Shaping a nanobody against a bacterial regulator

A histidine on a helix, followed by phenylalanine, tyrosine and methionine side chains, marks the site on this target, a putative transcriptional regulator from Gammaproteobacteria. The binder is a nanobody with three binding loops, CDR1 to CDR3, on a supporting framework. All structures and binding outcomes here are computer predictions, not measurements.

Target sequence: MSWDALRHCHSVYIFGVGSSGITALDMKHKLMRIGLRGDAVSNNHFMYMQATLLKAGDVAMGVSHSGTSPETVHSLRLARQAGATTVAITHNLGSPLCEEGRFFA

Starting nanobody: QVKLEESGGGLVQAGRSLRLSCAASEHLSSFKLLGWFRQAPGKERESVAVIDVGDGSTSYADSVKGRFTISRDNAKKTLYLQMNSLKPEDTAVYYCAALRYDGDFSMSWGQGTQVTVSS

Co-folded model of the target and the binder:
Amino acid sequence: MSWDALRHCHSVYIFGVGSSGITALDMKHKLMRIGLRGDAVSNNHFMYMQATLLKAGDVAMGVSHSGTSPETVHSLRLARQAGATTVAITHNLGSPLCEEGRFFA
Amino acid sequence: QVKLEESGGGLVQAGRSLRLSCAASEHLSSFKLLGWFRQAPGKERESVAVIDVGDGSTSYADSVKGRFTISRDNAKKTLYLQMNSLKPEDTAVYYCAALRYDGDFSMSWGQGTQVTVSS
């Protein structure tokens, strides 16, 4: 998914913990430069809660190097269940994260 | 299925305090997370405070840290939000929410209670 393709969504939320939280923040800053609404969320309580507020037209991105971080996997599943388009950003195509969102390297 | 009913909202002067209550129709231990959200006019609903039922850890929005406290009374099946040093910016409808995890996630919401802070 190109950054230009994301400009047509309502909002983008990027979930990640630890070092993936830093990656999520960097992605947030890049999205802000192209005018997208959204945020990077690295607190596990707020990741779950924010995911429940999403809807069709929203994008949720889960960032996890291993693709196994439980907080990120669960948040992406919750976002998918809420109707958001979900994207898995990981080095591990066969990981649990990729079960909850479309893989994007 | 789960009923959540908020109470304690109202009109209050800036600098004063208010305590919100949320009565649940079942024991609080059946949930993973309990929280308070708010929605101001023209804005999207946002998380205010969350408590993890299992380990008791809490999280707060930056805008309320040091002023708001989430707590619970398991015997009364009630979640609380103590709101101190209220500001006009805290004016919103406040919602109680409960997240269950039982192999799948489900969220339950209250109907909301209005809090209006006058300057």

Numbering is sequential along each chain, with no antibody scheme. Three-letter names such as His45 denote target residues unless marked as the binder's. Each candidate is made from and compared with the baseline, the best design so far.

What happens when CDR1 leucine 33, which rests against the target's His45, Tyr48 and Met49, changes to valine?

Result: The candidate is predicted to bind far more weakly, and no reliable pose emerges. Valine is one carbon shorter and may leave this stretch of helix poorly covered. The starting design remains the baseline.

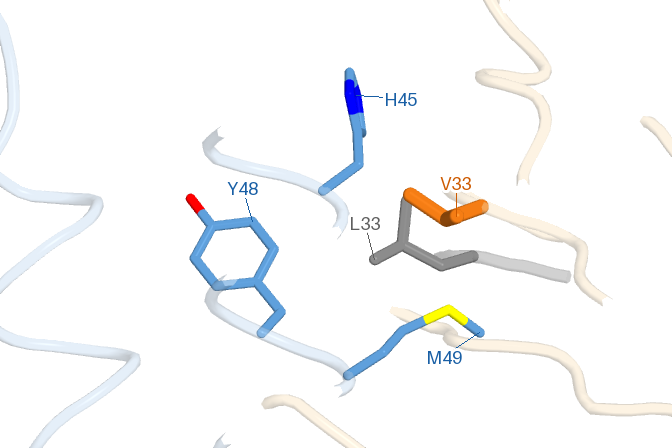
Leucine 33 to valine near His45, Tyr48 and Met49, with the old side chain gray, the new one orange and target residues blue. Throughout, dashed lines are the polar contacts of just the one model drawn; only those that persist from model to model count as bonds in the text.

What about glycine 54 to aspartate with serine 57 to aspartate, both in CDR2? The glycine has no steady target contact, while the serine hydrogen-bonds to His45.

Result: Predicted binding is weaker. Aspartate 54 finds no steady partner, aspartate 57 touches His45 without the hydrogen bond, and binder Lys32 and Leu99 lose their contacts with Tyr48 and Leu78, respectively. The missing bond may matter, as may crowding negative charges into one loop. Neither change is kept.

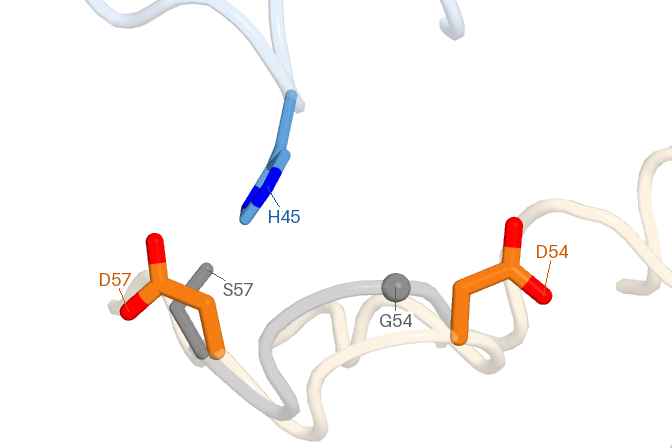
Serine 57 to aspartate and glycine 54 to aspartate, with His45.

How does leucine 33 to valine fare with serine 57 to aspartate? The leucine touches His45, Tyr48 and Met49, and the serine bonds to His45.

Result: The pair is predicted to bind far more weakly, with no dependable pose, and is dropped. The valine does this alone, so little can be learned about the aspartate.

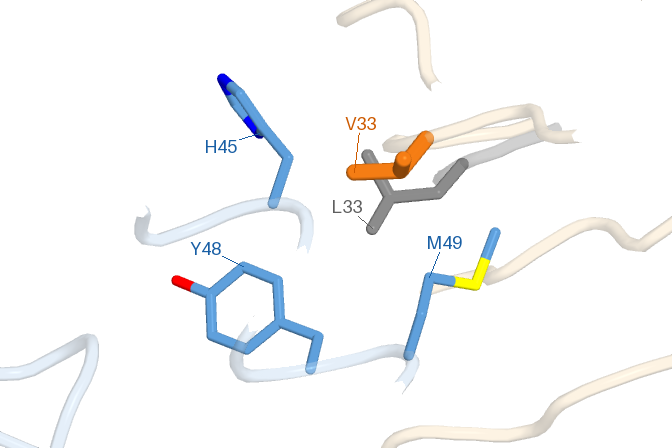
Leucine 33 to valine, with His45, Tyr48 and Met49.

CDR2 valine 50 lies against His45, Phe46 and Met49. What does valine 50 to tyrosine do?

Result: Much weaker binding is predicted, and the complex has no settled arrangement. A large ring may not fit beside binder Leu33, which contacts the same histidine and methionine. The baseline stands.

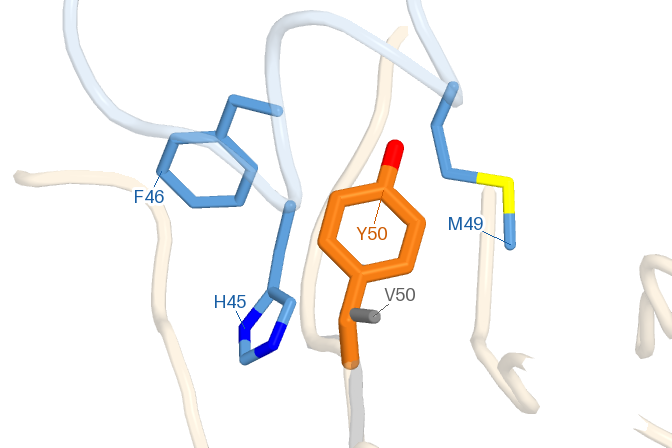
Valine 50 to tyrosine, with His45, Phe46 and Met49.

Suppose valine 50 to tyrosine comes with serine 57 to aspartate, altering both the contact with His45, Phe46 and Met49 and the hydrogen bond to His45. What follows?

Result: This candidate is predicted to bind far more weakly and is discarded. It has no trustworthy pose, so the aspartate apparently does nothing to accommodate the ring.

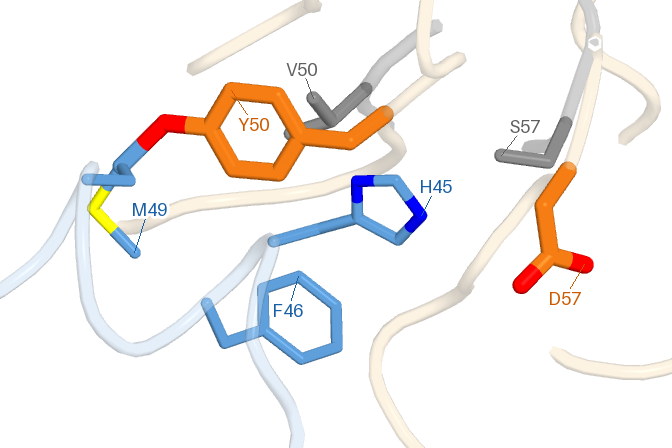
Valine 50 to tyrosine and serine 57 to aspartate, with His45, Phe46 and Met49.

What if valine 50 to tyrosine is paired with aspartate 55 to asparagine? The valine meets His45, Phe46 and Met49, while the CDR2 aspartate has no steady contact.

Result: Again the prediction is far weaker binding without a reliable pose. Removing a peripheral charge probably leaves the ring's difficulty untouched. The baseline stays.

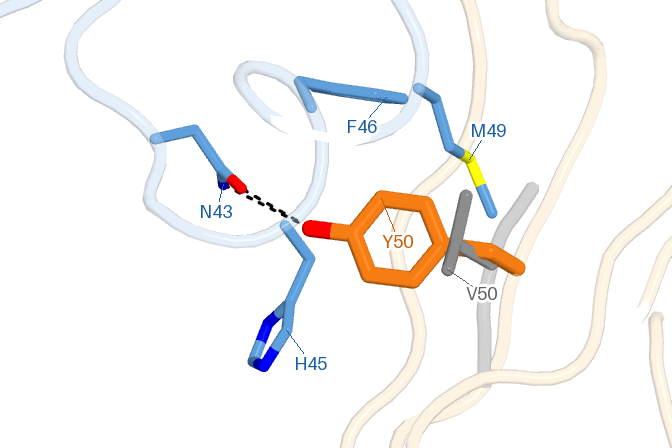
Valine 50 to tyrosine, with Asn43, His45, Phe46 and Met49.

How do leucine 33 to valine and valine 50 to tyrosine behave together? Both old residues touch His45 and Met49, with the leucine also on Tyr48 and the valine on Phe46.

Result: The pair is predicted to bind more tightly and becomes the baseline. The pose shifts, putting valine 33 on His45, Phe46 and Met49, and tyrosine 50 on Phe46 and Met49. Binder Lys32 moves from Tyr48 to His45, binder Glu44 gains a salt bridge to Lys55, and binder Asp52 hydrogen-bonds to Asn43. Binder Ser47 leaves Phe46, and binder Ser57 loses its bond to His45.

Each change alone is strongly unfavorable, so their effects are coupled. The smaller residue plausibly makes room for the larger.

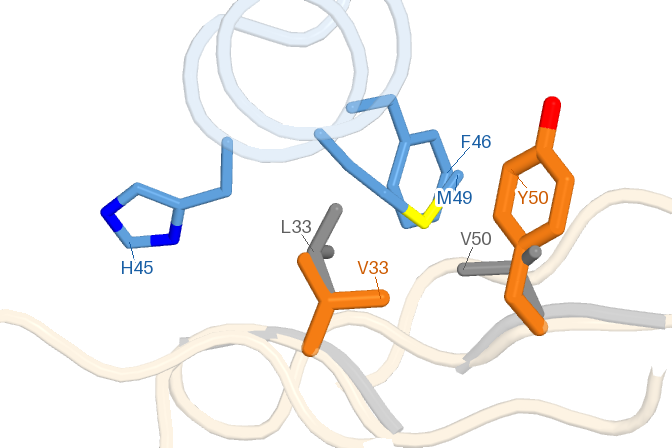
Leucine 33 to valine and valine 50 to tyrosine, with His45, Phe46 and Met49, the old binder laid onto the new pose.

Glycine 54 still has no steady target contact. What does glycine 54 to aspartate do by itself?

Result: Tighter binding is predicted, and the change is carried forward. The aspartate now rests against His45, whose polar ring may suit a carboxylate neighbor. Its earlier lack of contact came in a different pose and alongside another change.

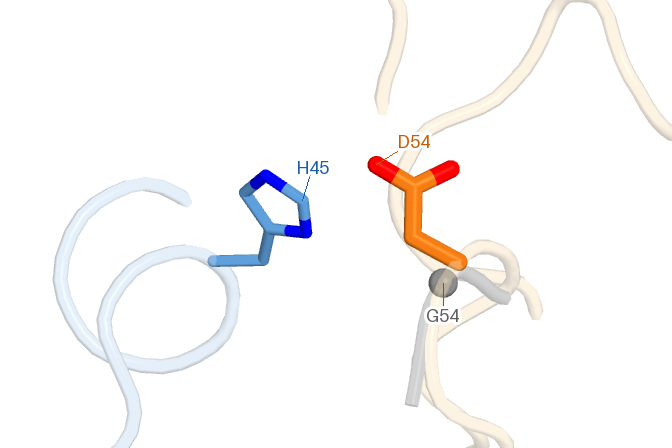
Glycine 54 to aspartate, with His45.

What comes of valine 33 to tryptophan with aspartate 54 to leucine? The valine contacts His45, Phe46 and Met49, and the aspartate contacts His45.

Result: The candidate is predicted to bind far more weakly, lacks a credible pose and is dropped. Tryptophan probably overfills a space where even leucine seems too large beside binder Tyr50, though the change at 54 may contribute.

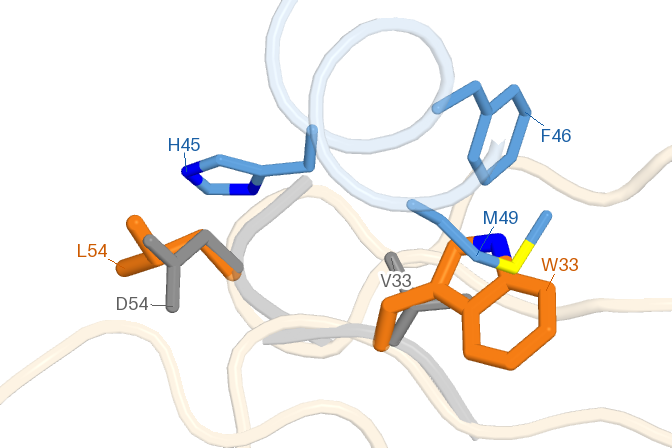
Valine 33 to tryptophan and aspartate 54 to leucine, laid onto the baseline pose, with His45, Phe46 and Met49.

How about aspartate 54 to arginine with aspartate 104 to glutamate? The first sits on His45, and the second, in CDR3, only grazes His74, Leu78 and Gln81 on another helix.

Result: Binding is predicted to weaken, so both aspartates stay. Arginine still touches His45 and binder Ser57 gains a hydrogen bond to Asn43, but glutamate has no steady contact. Either the reversed charge or the longer acid could be responsible.

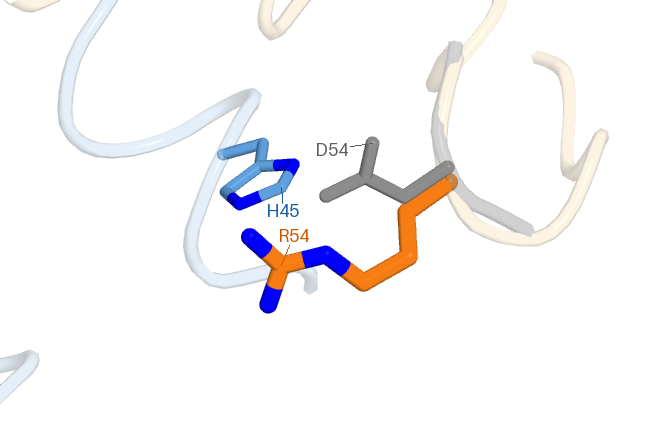
Aspartate 54 to arginine, with His45.

What is the effect of aspartate 55 to asparagine with phenylalanine 105 to tyrosine? The aspartate brushes Asn43, while the CDR3 phenylalanine lies against Tyr48, His74 and Leu78.

Result: This candidate is predicted to bind more tightly and is the new baseline. Both residues keep the same partners, so the contacts do not explain the gain, and neither change can be credited alone.

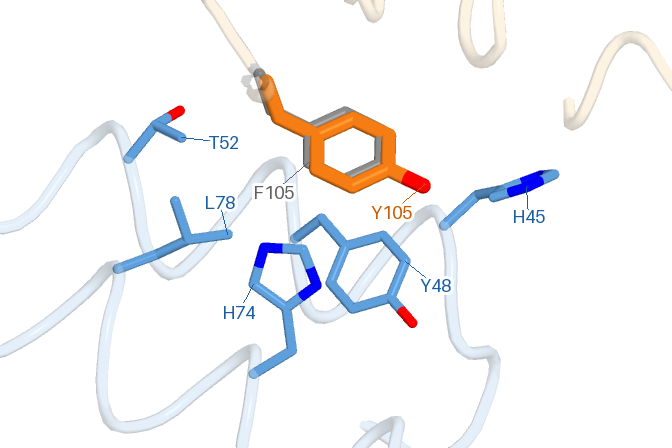
Phenylalanine 105 to tyrosine, with His45, Tyr48, Thr52, His74 and Leu78.

Valine 33 sits against His45, Phe46 and Met49. What happens with valine 33 to threonine?

Result: Predicted binding falls sharply, no reliable pose is found, and valine stays. Threonine has nearly the same shape but swaps a methyl for a hydroxyl, which probably pays a penalty for burial among nonpolar groups.

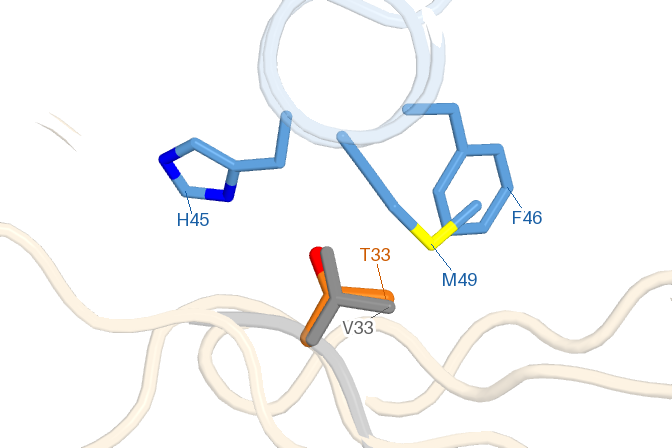
Valine 33 to threonine, laid onto the baseline pose, with His45, Phe46 and Met49.

CDR3 leucine 99 now contacts Tyr48 and Met49. How does leucine 99 to tryptophan fare?

Result: It is predicted to bind more weakly and is not kept. Tryptophan retains both partners and hydrogen-bonds to Thr52, but its bulk seems to disturb its neighbors. Binder Tyr105 trades Tyr48 for Thr52, binder Phe37 leaves Met49, and a salt bridge from binder Asp104 to Arg77 disappears.

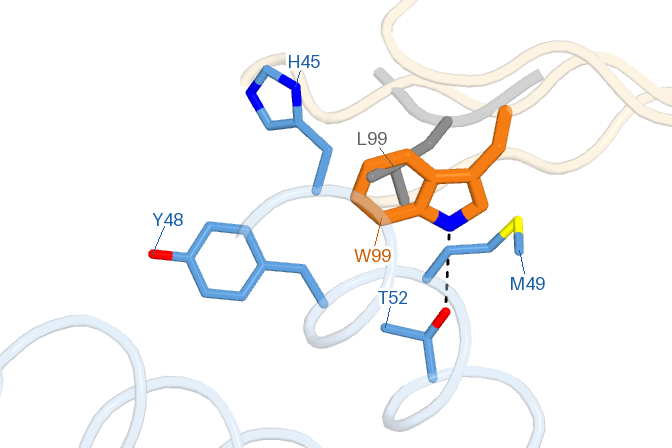
Leucine 99 to tryptophan, with His45, Tyr48, Met49 and Thr52.

What does tyrosine 105 to leucine do, given that the ring spans Tyr48, His74 and Leu78?

Result: The prediction is far weaker binding, so tyrosine remains. Leucine touches Tyr48 and Leu78 but misses His74. Binder Leu99 loses Tyr48, binder Met107 loses Leu53, and the salt bridge to Arg77 breaks. A flat ring may be needed to bridge the two helices and steady CDR3.

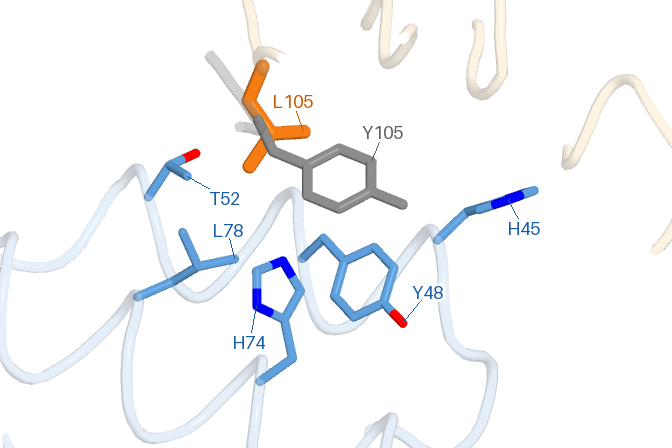
Tyrosine 105 to leucine, with His45, Tyr48, Thr52, His74 and Leu78.

What follows from lysine 32 to serine in CDR1 with serine 59 to phenylalanine in CDR2? The lysine touches His45, and the serine touches Phe46.

Result: The candidate is predicted to bind more tightly, and both changes enter the baseline. Serine 32 keeps the His45 contact, while phenylalanine 59 only skims Asp39 and Phe46. Removing a positive charge beside the histidine might help, but the contacts give no clear explanation and the changes are not tested apart.

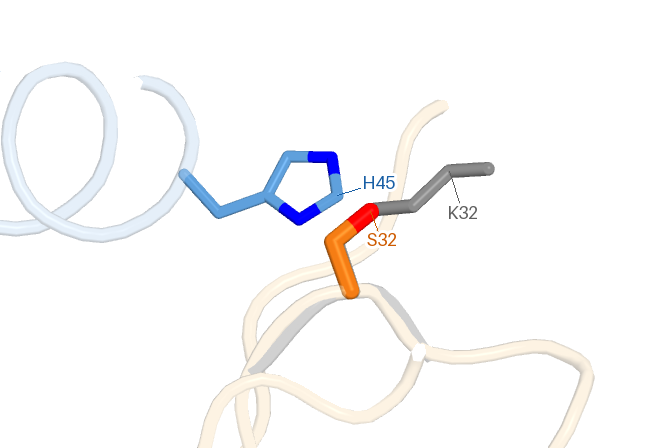
Lysine 32 to serine, with His45.

How do tyrosine 50 to lysine and tyrosine 105 to arginine fare together? The first ring covers Phe46 and Met49, and the second covers Tyr48, His74 and Leu78.

Result: Far weaker binding is predicted, and both tyrosines stay. Lysine keeps its partners and binder Phe59 settles onto Phe46, but arginine misses His74. Binder Asp104 loses its hydrogen bond to His74 and its salt bridge to Arg77. Flexible, charged chains are probably poor substitutes for rings on these largely nonpolar patches.

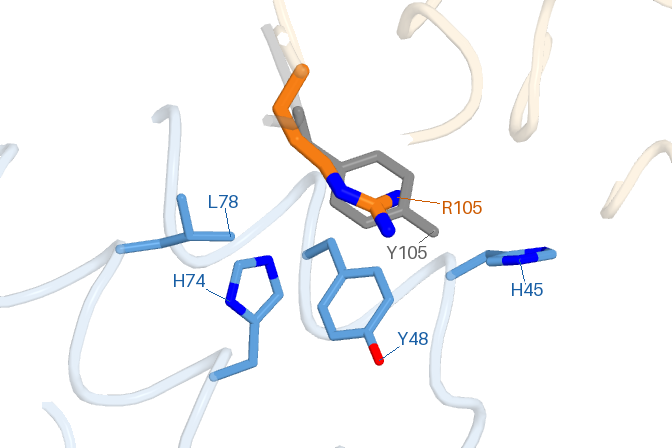
Tyrosine 105 to arginine, with His45, Tyr48, His74 and Leu78.

What about aspartate 54 to leucine with aspartate 104 to glutamine? The first touches His45, while the second hydrogen-bonds to His74 and forms a salt bridge with Arg77.

Result: The pair is predicted to bind more weakly and is set aside. Leucine still meets His45, but glutamine has no steady contact. A neutral amide cannot form the salt bridge, a plausible cost, although the leucine may share the blame.

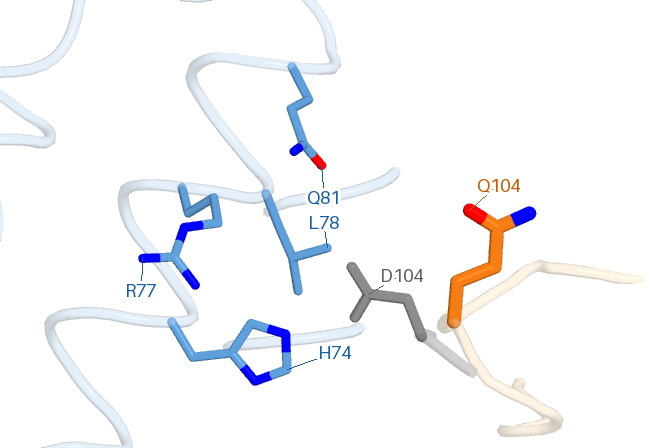
Aspartate 104 to glutamine, with His74, Arg77, Leu78 and Gln81.

Serine 57 now rests on Phe46, and leucine 99 on Tyr48 and Met49. What do serine 57 to leucine and leucine 99 to lysine do?

Result: Predicted binding is much weaker, with no dependable pose, and the baseline holds. Burying a charge against Tyr48 and Met49 is a likely cause, but added bulk at 57 cannot be excluded.

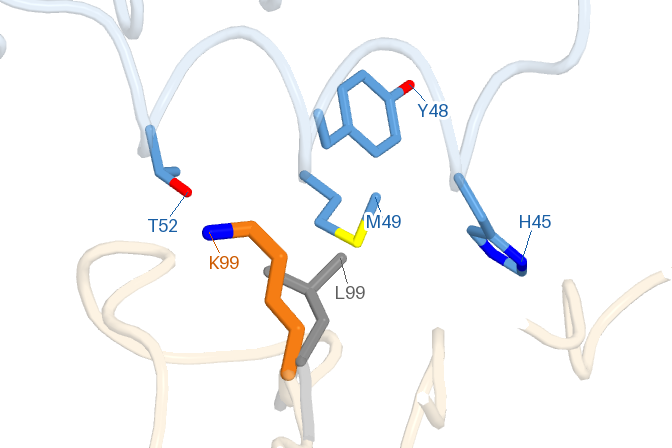
Leucine 99 to lysine, laid onto the baseline pose, with His45, Tyr48, Met49 and Thr52.

What happens with tyrosine 50 to serine and tyrosine 105 to tryptophan? The former contacts Phe46 and Met49, and the latter Tyr48, His74 and Leu78.

Result: This candidate is predicted to bind more weakly and is not adopted. Tryptophan keeps its partners and adds His45, and binder Phe59 presses onto Phe46. However, serine no longer reaches Met49, and binder Met107 leaves Leu53. The thinner nonpolar cover may outweigh anything the larger ring offers.

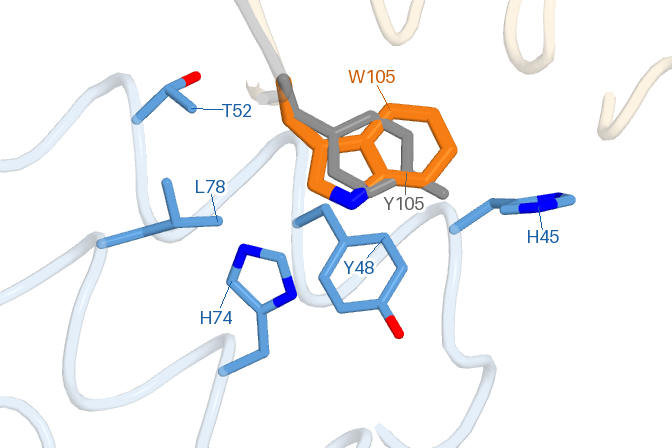
Tyrosine 105 to tryptophan, with His45, Tyr48, Thr52, His74 and Leu78.

The best design overall carries binder Ser32, Val33, Tyr50, Asp54, Asn55, Phe59 and Tyr105. It is predicted to bind far more tightly than the starting nanobody, with a confidently modelled interface.

Final nanobody: QVKLEESGGGLVQAGRSLRLSCAASEHLSSFSVLGWFRQAPGKERESVAYIDVDNGSTFYADSVKGRFTISRDNAKKTLYLQMNSLKPEDTAVYYCAALRYDGDYSMSWGQGTQVTVSS

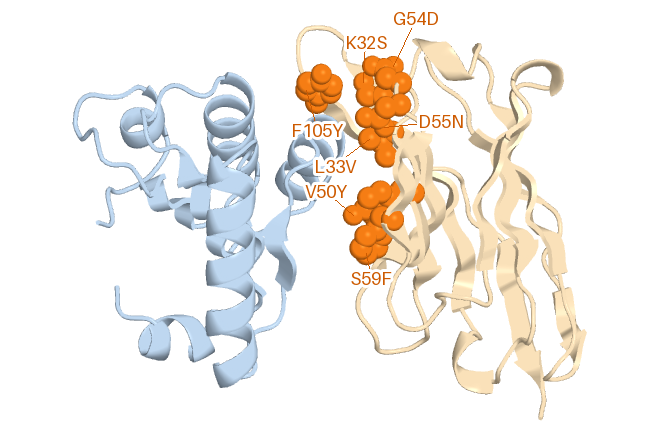
The whole final complex, with the target pale blue, the binder pale orange and side chains that differ from the start as orange spheres.

For this target, the predictions favor closely fitted nonpolar cover over the helix bearing His45, Phe46, Tyr48 and Met49. Binder positions 33 and 50 work as a pair, best as a small nonpolar valine beside a tyrosine. Leucine suits 99, while binder Phe37, Met107 and Trp109 extend the cover to Leu53. Position 105 favors an aromatic ring that reaches from Tyr48 to His74 and Leu78.

Around this core, the predictions favor short polar residues and well-placed acids. Binder Ser32 and Asp54 flank His45, binder Asp52 bonds to Asn43 and His45, binder Asp104 engages His74 and Arg77, and binder Glu44 meets His10 and Lys55.

They disfavor a hydroxyl at 33, extra bulk at 99, loss of the ring at 105, and changing only one of the original residues at 33 and 50. On the less certain evidence of paired changes, they also argue against tryptophan at 33, positive charges in the core and replacing the aspartates at 54 and 104.